Researcher: The target is a DUF2716 domain-containing protein from Rhodococcus: MTTKLTMDFGAALPIGWTELDRTAETERWSEFTSKFGFRPGTEPESWPAIAEPAPSMTFDLDAHAVRTTASWSARADAINAEALRCFVTEFSADPTFVVLDWQHPCYSFDAEAHAEAAENAEWRVPVHPNGDYYIFARDGFTEGTFGHPWERTLCVFGPRMVATLGRTLATWLPTIRVDGKQVSSRRM

The starting design is a 67-residue minibinder: MKKIDYVEASEMLLEQAGGYLSDLLIFKLKKAIKDYKAGKITEERLIFVFSIALNSVAKYAKNVTIE

Where does it sit?

Modeller: All the structures and binding effects here come from computation rather than measurement. The binder's C-terminal strand pairs with target residues K4 to D8, and helix 1 covers the neighbouring L5, M7 and F9. Helices 2 and 3 meet target loops around T42, Q103, N130 and W150.

Researcher: With the start as the template, what does I52L do? This helix 3 isoleucine rests against target G131 and W150.

Modeller: It is predicted to stabilize the complex greatly, and this variant becomes the template. Leucine keeps those contacts and also reaches target N130 and P149. Branching farther from the backbone probably fits this surface better, and leucine also suits a helix.

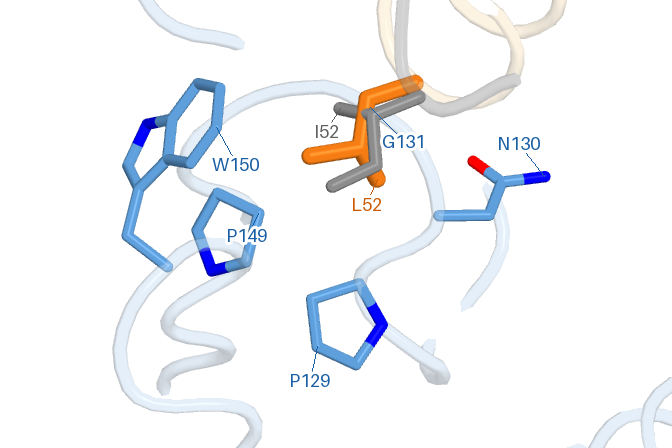
I52L, with the old side chain gray, the new one orange, and target P129, N130, G131, P149 and W150 blue. In every panel, a dashed line is a polar contact in that particular model; some don't hold up in repeat predictions, and the text doesn't count them.

Researcher: What about N63K? The binder's N63 pairs through its backbone with target D8.

Modeller: Predicted stability is about the same, so the template stays. Lysine makes the same backbone hydrogen bond, which probably depends little on the side chain.

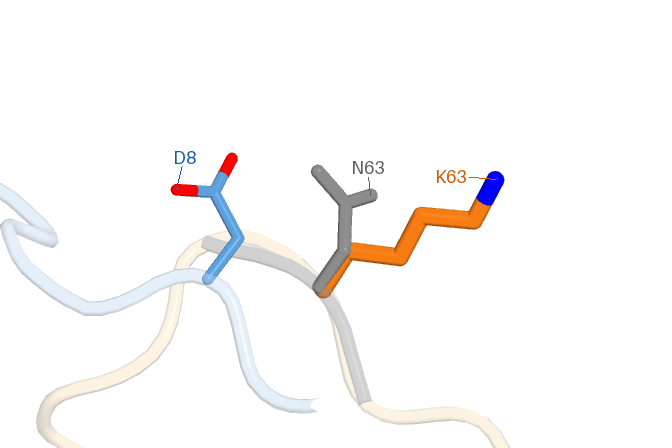
N63K beside target D8.

Researcher: In helix 3, N55 lies against target N130 and hydrogen-bonds to its backbone. How does N55D fare?

Modeller: This substitution is predicted to destabilize the complex severely, and the template keeps N55. Aspartate still touches N130, but the hydrogen bond is gone. The likely reason is that it cannot donate a bond as the amide does, and leaves a poorly satisfied charge against the loop.

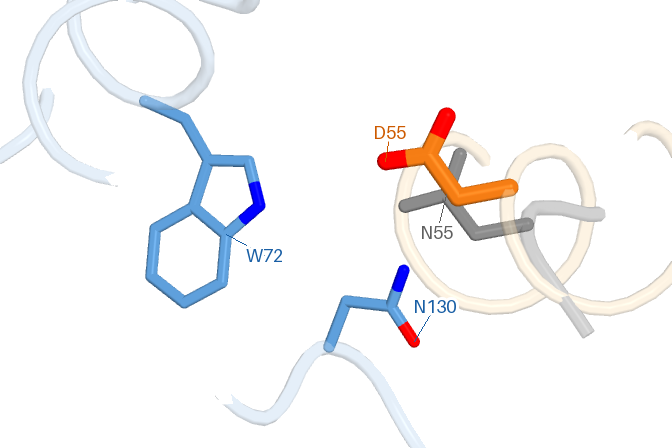
N55D with target W72 and N130.

Researcher: Take L24Q with V57A. In helix 2, L24 contacts target G41, T42, Y133 and W150, while V57 in helix 3 only grazes target M7 and F9.

Modeller: Together they are predicted to stabilize the complex, and both enter the template. Q24 stays against T42 and hydrogen-bonds to W150. A57 settles onto M7, as does the binder's L54. A polar partner for the tryptophan may help, or a smaller side chain may let helix 3 sit closer, but this trial cannot separate the two.

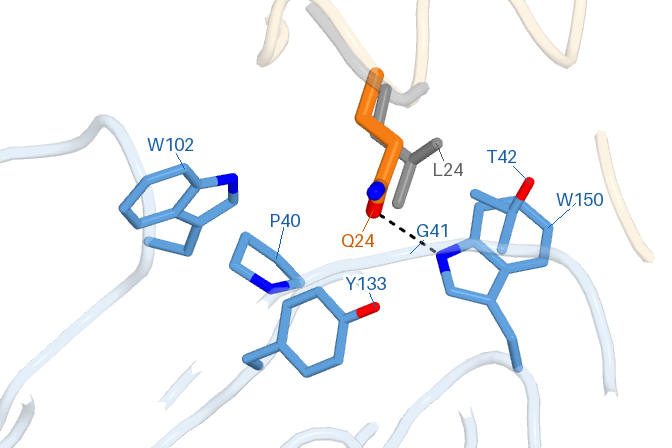
L24Q among target P40, G41, T42, W102, Y133 and W150.

Researcher: The binder's L25 also leans on target W150. What happens with L25A?

Modeller: The complex is predicted to be about as stable as before, and the template is unchanged. Alanine has no consistent target contact, while binder D23 gains contact with target Q103. The leucine seems dispensable, perhaps because other residues still cover W150.

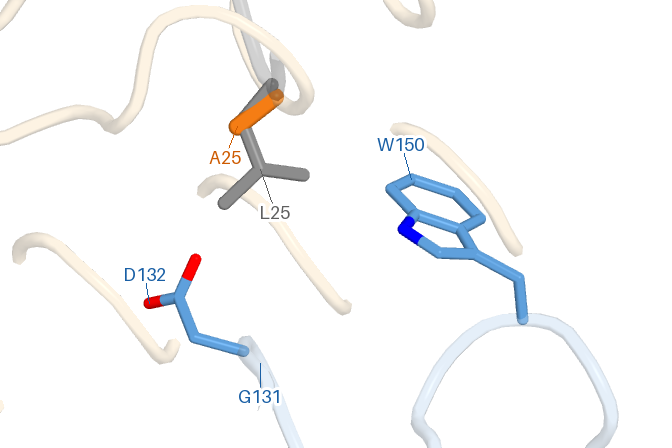
L25A near target G131, D132 and W150.

Researcher: And E67D, at the binder's tip, where the backbone pairs with target K4?

Modeller: No real change in stability is predicted, so the template keeps E67. The shorter aspartate preserves both the charge and the pairing.

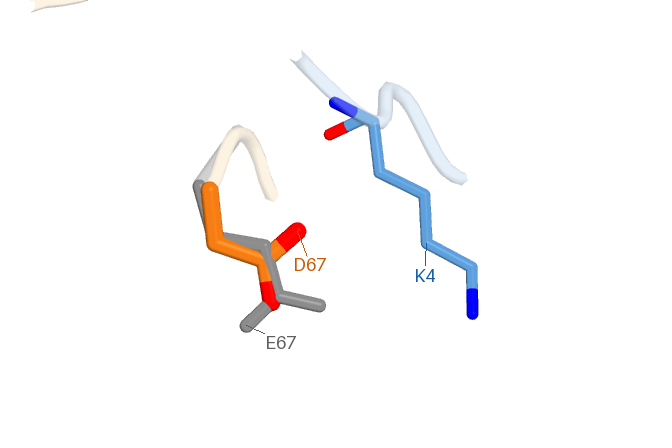
E67D beside target K4.

Researcher: Consider M12Q with L52V. M12 in helix 1 touches target M1, K4 and L5, and L52 touches target N130, G131, P149 and W150.

Modeller: The pair is predicted to destabilize the complex and is not carried forward. Q12 stays against L5 and hydrogen-bonds to the target backbone at T3 and L5. V52 reaches only G131 and W150, as isoleucine did. That shorter reach is a plausible cause, though the trial does not isolate it.

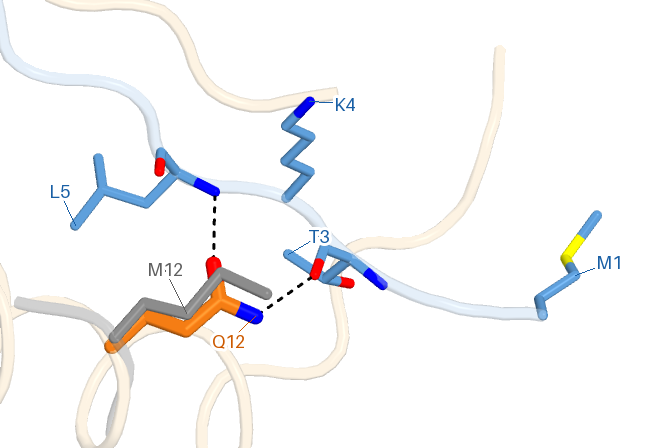
M12Q with target M1, T3, K4 and L5.

Researcher: What does N63S do at the binder position paired with target D8?

Modeller: It is predicted to leave stability much as it is, and the template stands. Serine holds the same backbone bond as asparagine and lysine, suggesting that the main chain does the work here.

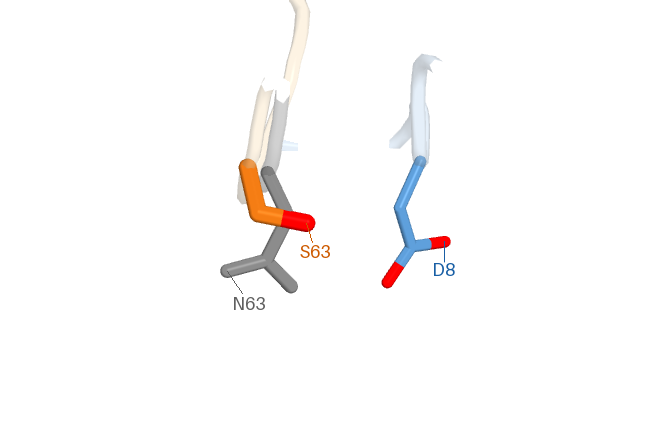
N63S beside target D8.

Researcher: E8 in helix 1 touches target M1 and hydrogen-bonds to the backbone of T2 and T3. What about E8Q?

Modeller: The predicted effect is neutral, so E8 stays. Glutamine lies against T2 and T3 and keeps the bond to T3. The negative charge appears unnecessary.

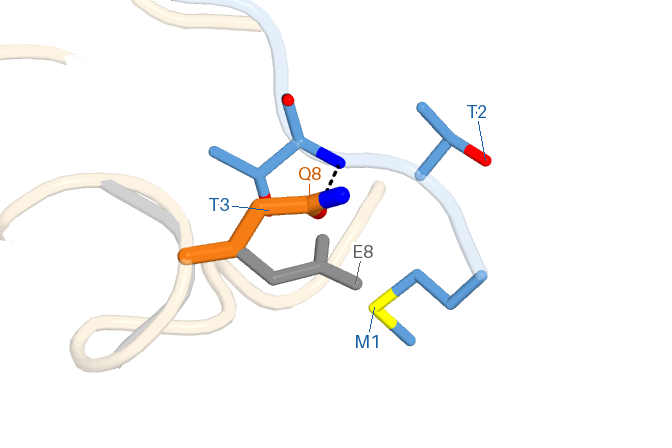
E8Q with target M1, T2 and T3.

Researcher: A61, in the loop before the binder's strand, sits on target M7 and F9. How does A61T compare?

Modeller: It comes out level with the template in predicted stability and is not adopted. Threonine keeps those contacts and adds target D8, while binder A57 loses touch with M7. The gains and losses may cancel.

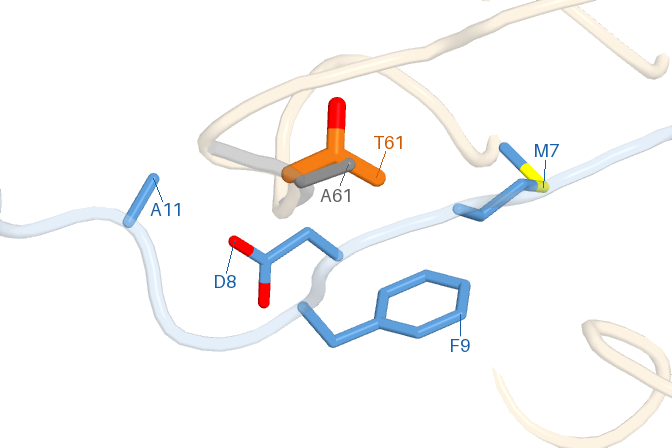
A61T among target M7, D8, F9 and A11.

Researcher: What if E8S shortens the binder glutamate that reaches target M1, T2 and T3?

Modeller: Predicted stability hardly moves, and the template is retained. Serine only brushes T3 and makes none of the glutamate's hydrogen bonds, so those bonds to the target's N-terminal end probably contribute little.

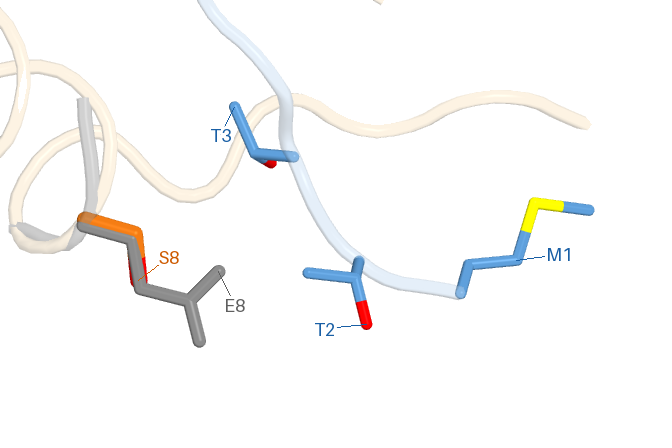
E8S with target M1, T2 and T3.

Researcher: And E67T, where the binder's strand pairs with target K4?

Modeller: It is predicted neither to stabilize nor to destabilize the complex appreciably, so E67 remains. Threonine maintains the backbone bond, which suggests that an acid is not needed opposite this lysine.

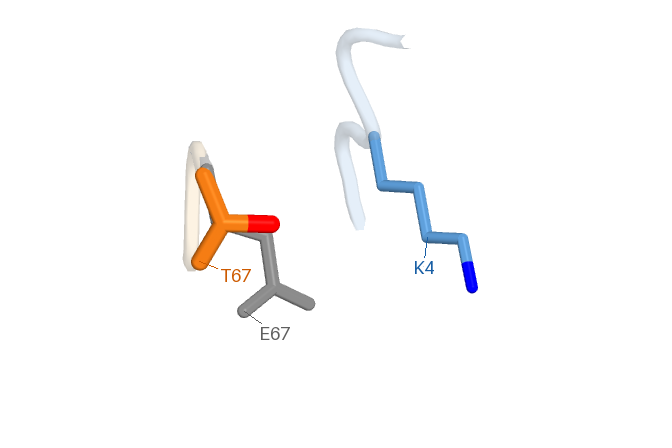
E67T beside target K4.

Researcher: K28 in helix 2 contacts target T42 and W150, hydrogen-bonds to T42 and forms a salt bridge with E43. What does K28E do?

Modeller: The charge reversal is predicted to stabilize the complex, and it joins the template. Glutamate gives up the salt bridge but keeps the other contacts. Nearby, binder Q24 gains hydrogen bonds to target Y133 and, through the backbone, to Q103. Helix 2 may seat better, but the contacts of E28 itself do not explain the gain.

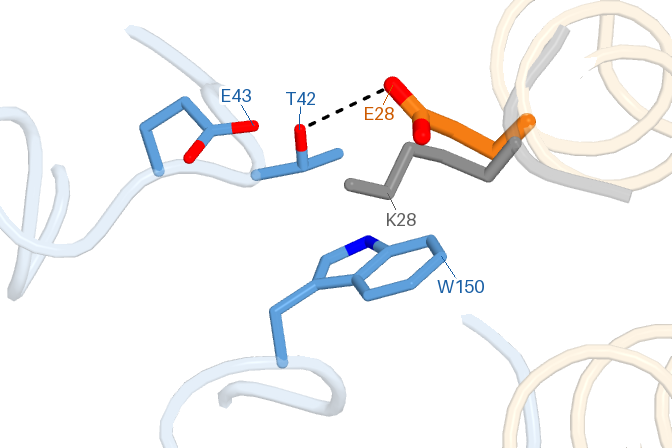
K28E with target T42, E43 and W150.

Researcher: What about L25P with E67R? The binder's L25 rests on target W150, and its E67 pairs with target K4.

Modeller: This combination is predicted to destabilize the complex, so the template takes neither. P25 leaves W150 and only skims target D132, and binder Q24 loses its backbone bond to target Q103. Binder E28 also comes close to the like-charged target E43. The new arginine keeps the pairing and lies against K4. Since alanine is tolerated at 25, proline may be disturbing helix 2, although the arginine could also contribute.

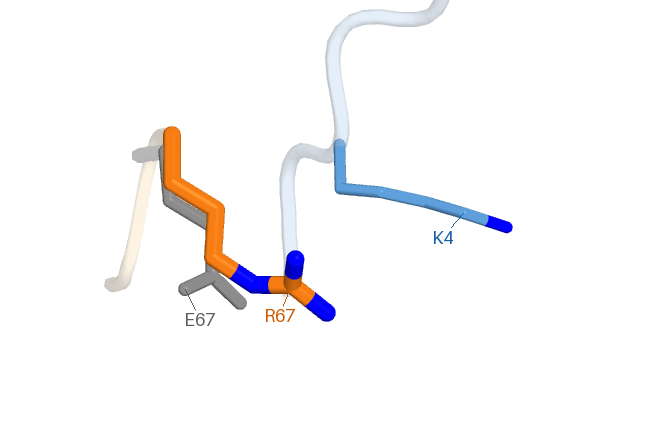
E67R beside target K4.

Researcher: I66 in the binder's strand lies against target L5. How does I66L fare?

Modeller: The prediction is essentially unchanged, and I66 stays in the template. Leucine touches L5 too, so either hydrophobic shape seems to serve.

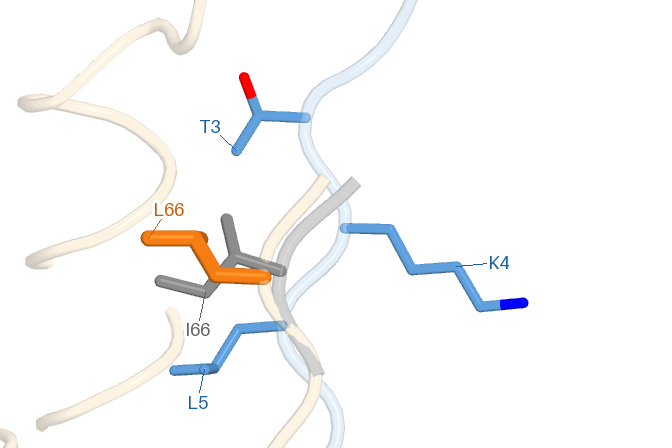
I66L near target T3, K4 and L5.

Researcher: In helix 1, A9 has only slight contact with target T3 and L5, and A17 sits on target F9. What do A9F and A17V do together?

Modeller: They are predicted to destabilize the complex, and the template keeps both alanines. The new phenylalanine meets T3, and the valine touches target M7 and F9. However, binder D5 and E8 lose their hydrogen bonds to T3, and Q16 loses its bond to L5. Extra bulk at either position may shift helix 1 against the target strand.

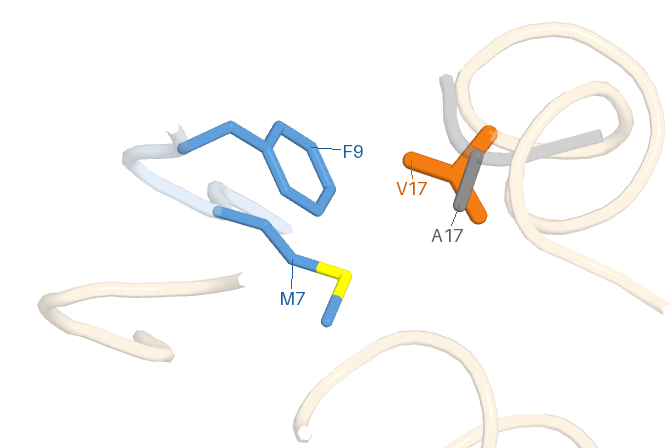
A17V with target M7 and F9.

Researcher: Suppose M12Q comes with Q24L. Binder M12 touches target T3, K4 and L5. Binder Q24 contacts target T42, hydrogen-bonds to Y133 and W150, and has a backbone bond to Q103.

Modeller: Predicted stability is about equal to the template's, and neither is kept. Q12 again bonds to the backbone of T3 and L5. L24 retains T42 and the Q103 bond but loses the side-chain hydrogen bonds. This hints that L52V and V57A mattered more than their partners in the earlier pairs, though the present substitutions could also offset each other.

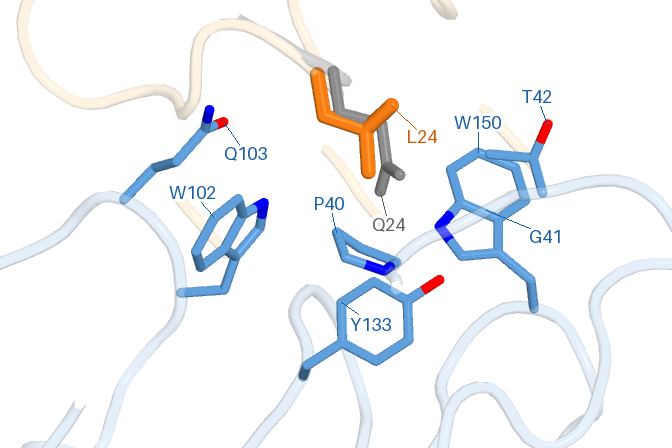
Q24L among target T42, Q103, Y133 and W150.

Researcher: In the binder's strand, V64 rests on target M7, and T65 pairs with target T6. What about V64N with T65H?

Modeller: These are predicted to destabilize the complex greatly, and the template stays. N64 still touches M7 and bonds to the backbone of target D8. H65 loses the T6 pairing and only grazes target A11 and E122. Valine and threonine both favor strands, so replacing them may unseat this one, but neither substitution can be blamed alone.

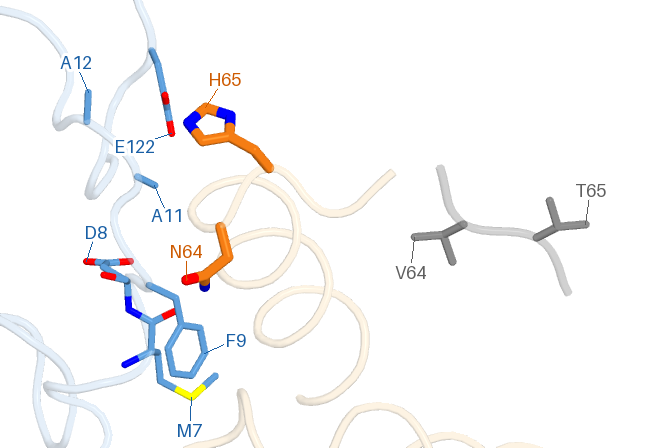
V64N and T65H, with the old binder laid onto the new pose, near target M7, D8, F9, A11, A12 and E122.

Researcher: Which design ranks highest overall?

Modeller: The template carrying L24Q, K28E, I52L and V57A: MKKIDYVEASEMLLEQAGGYLSDQLIFELKKAIKDYKAGKITEERLIFVFSLALNSAAKYAKNVTIE

Its complex is predicted to be far more stable than that of the start, and its interface is modelled with confidence.

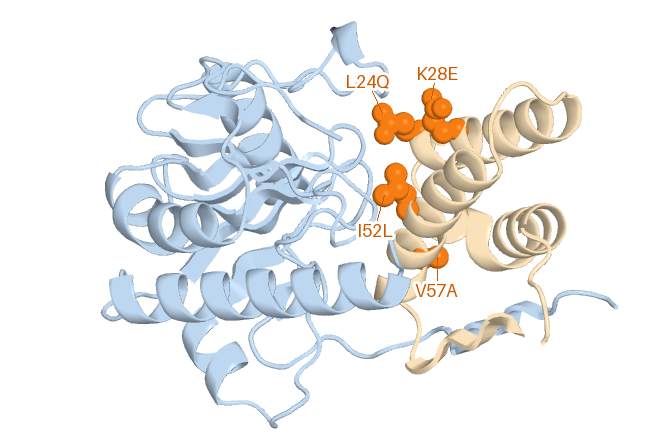
The whole final complex, with the target pale blue, the binder pale orange, and side chains that differ from the start as orange spheres.

Researcher: What does this target want from a binder?

Modeller: The predictions favor a binder strand paired along target K4 to D8, with strand-forming residues such as V64 and T65 and a hydrophobic side chain at 66. Beside it, they favor small residues at binder positions 9, 17 and 57, though the evidence for these, as for 64 and 65, comes from paired substitutions. At the target loops, they favor leucine at binder position 52, spanning N130 to W150, and asparagine at 55 to bond with the N130 backbone. Glutamate is preferred to lysine at 28, and glutamine fits at 24 without being clearly required.

Binder positions 8, 61, 63 and 67 tolerate the single substitutions tried, and 25 accepts alanine. The predictions argue against aspartate at 55 and beta-branched residues at 52. With less certainty about the individual culprit, they also disfavor proline at 25, added bulk on the contact face of helix 1, and substitutions that disrupt the strand pairing.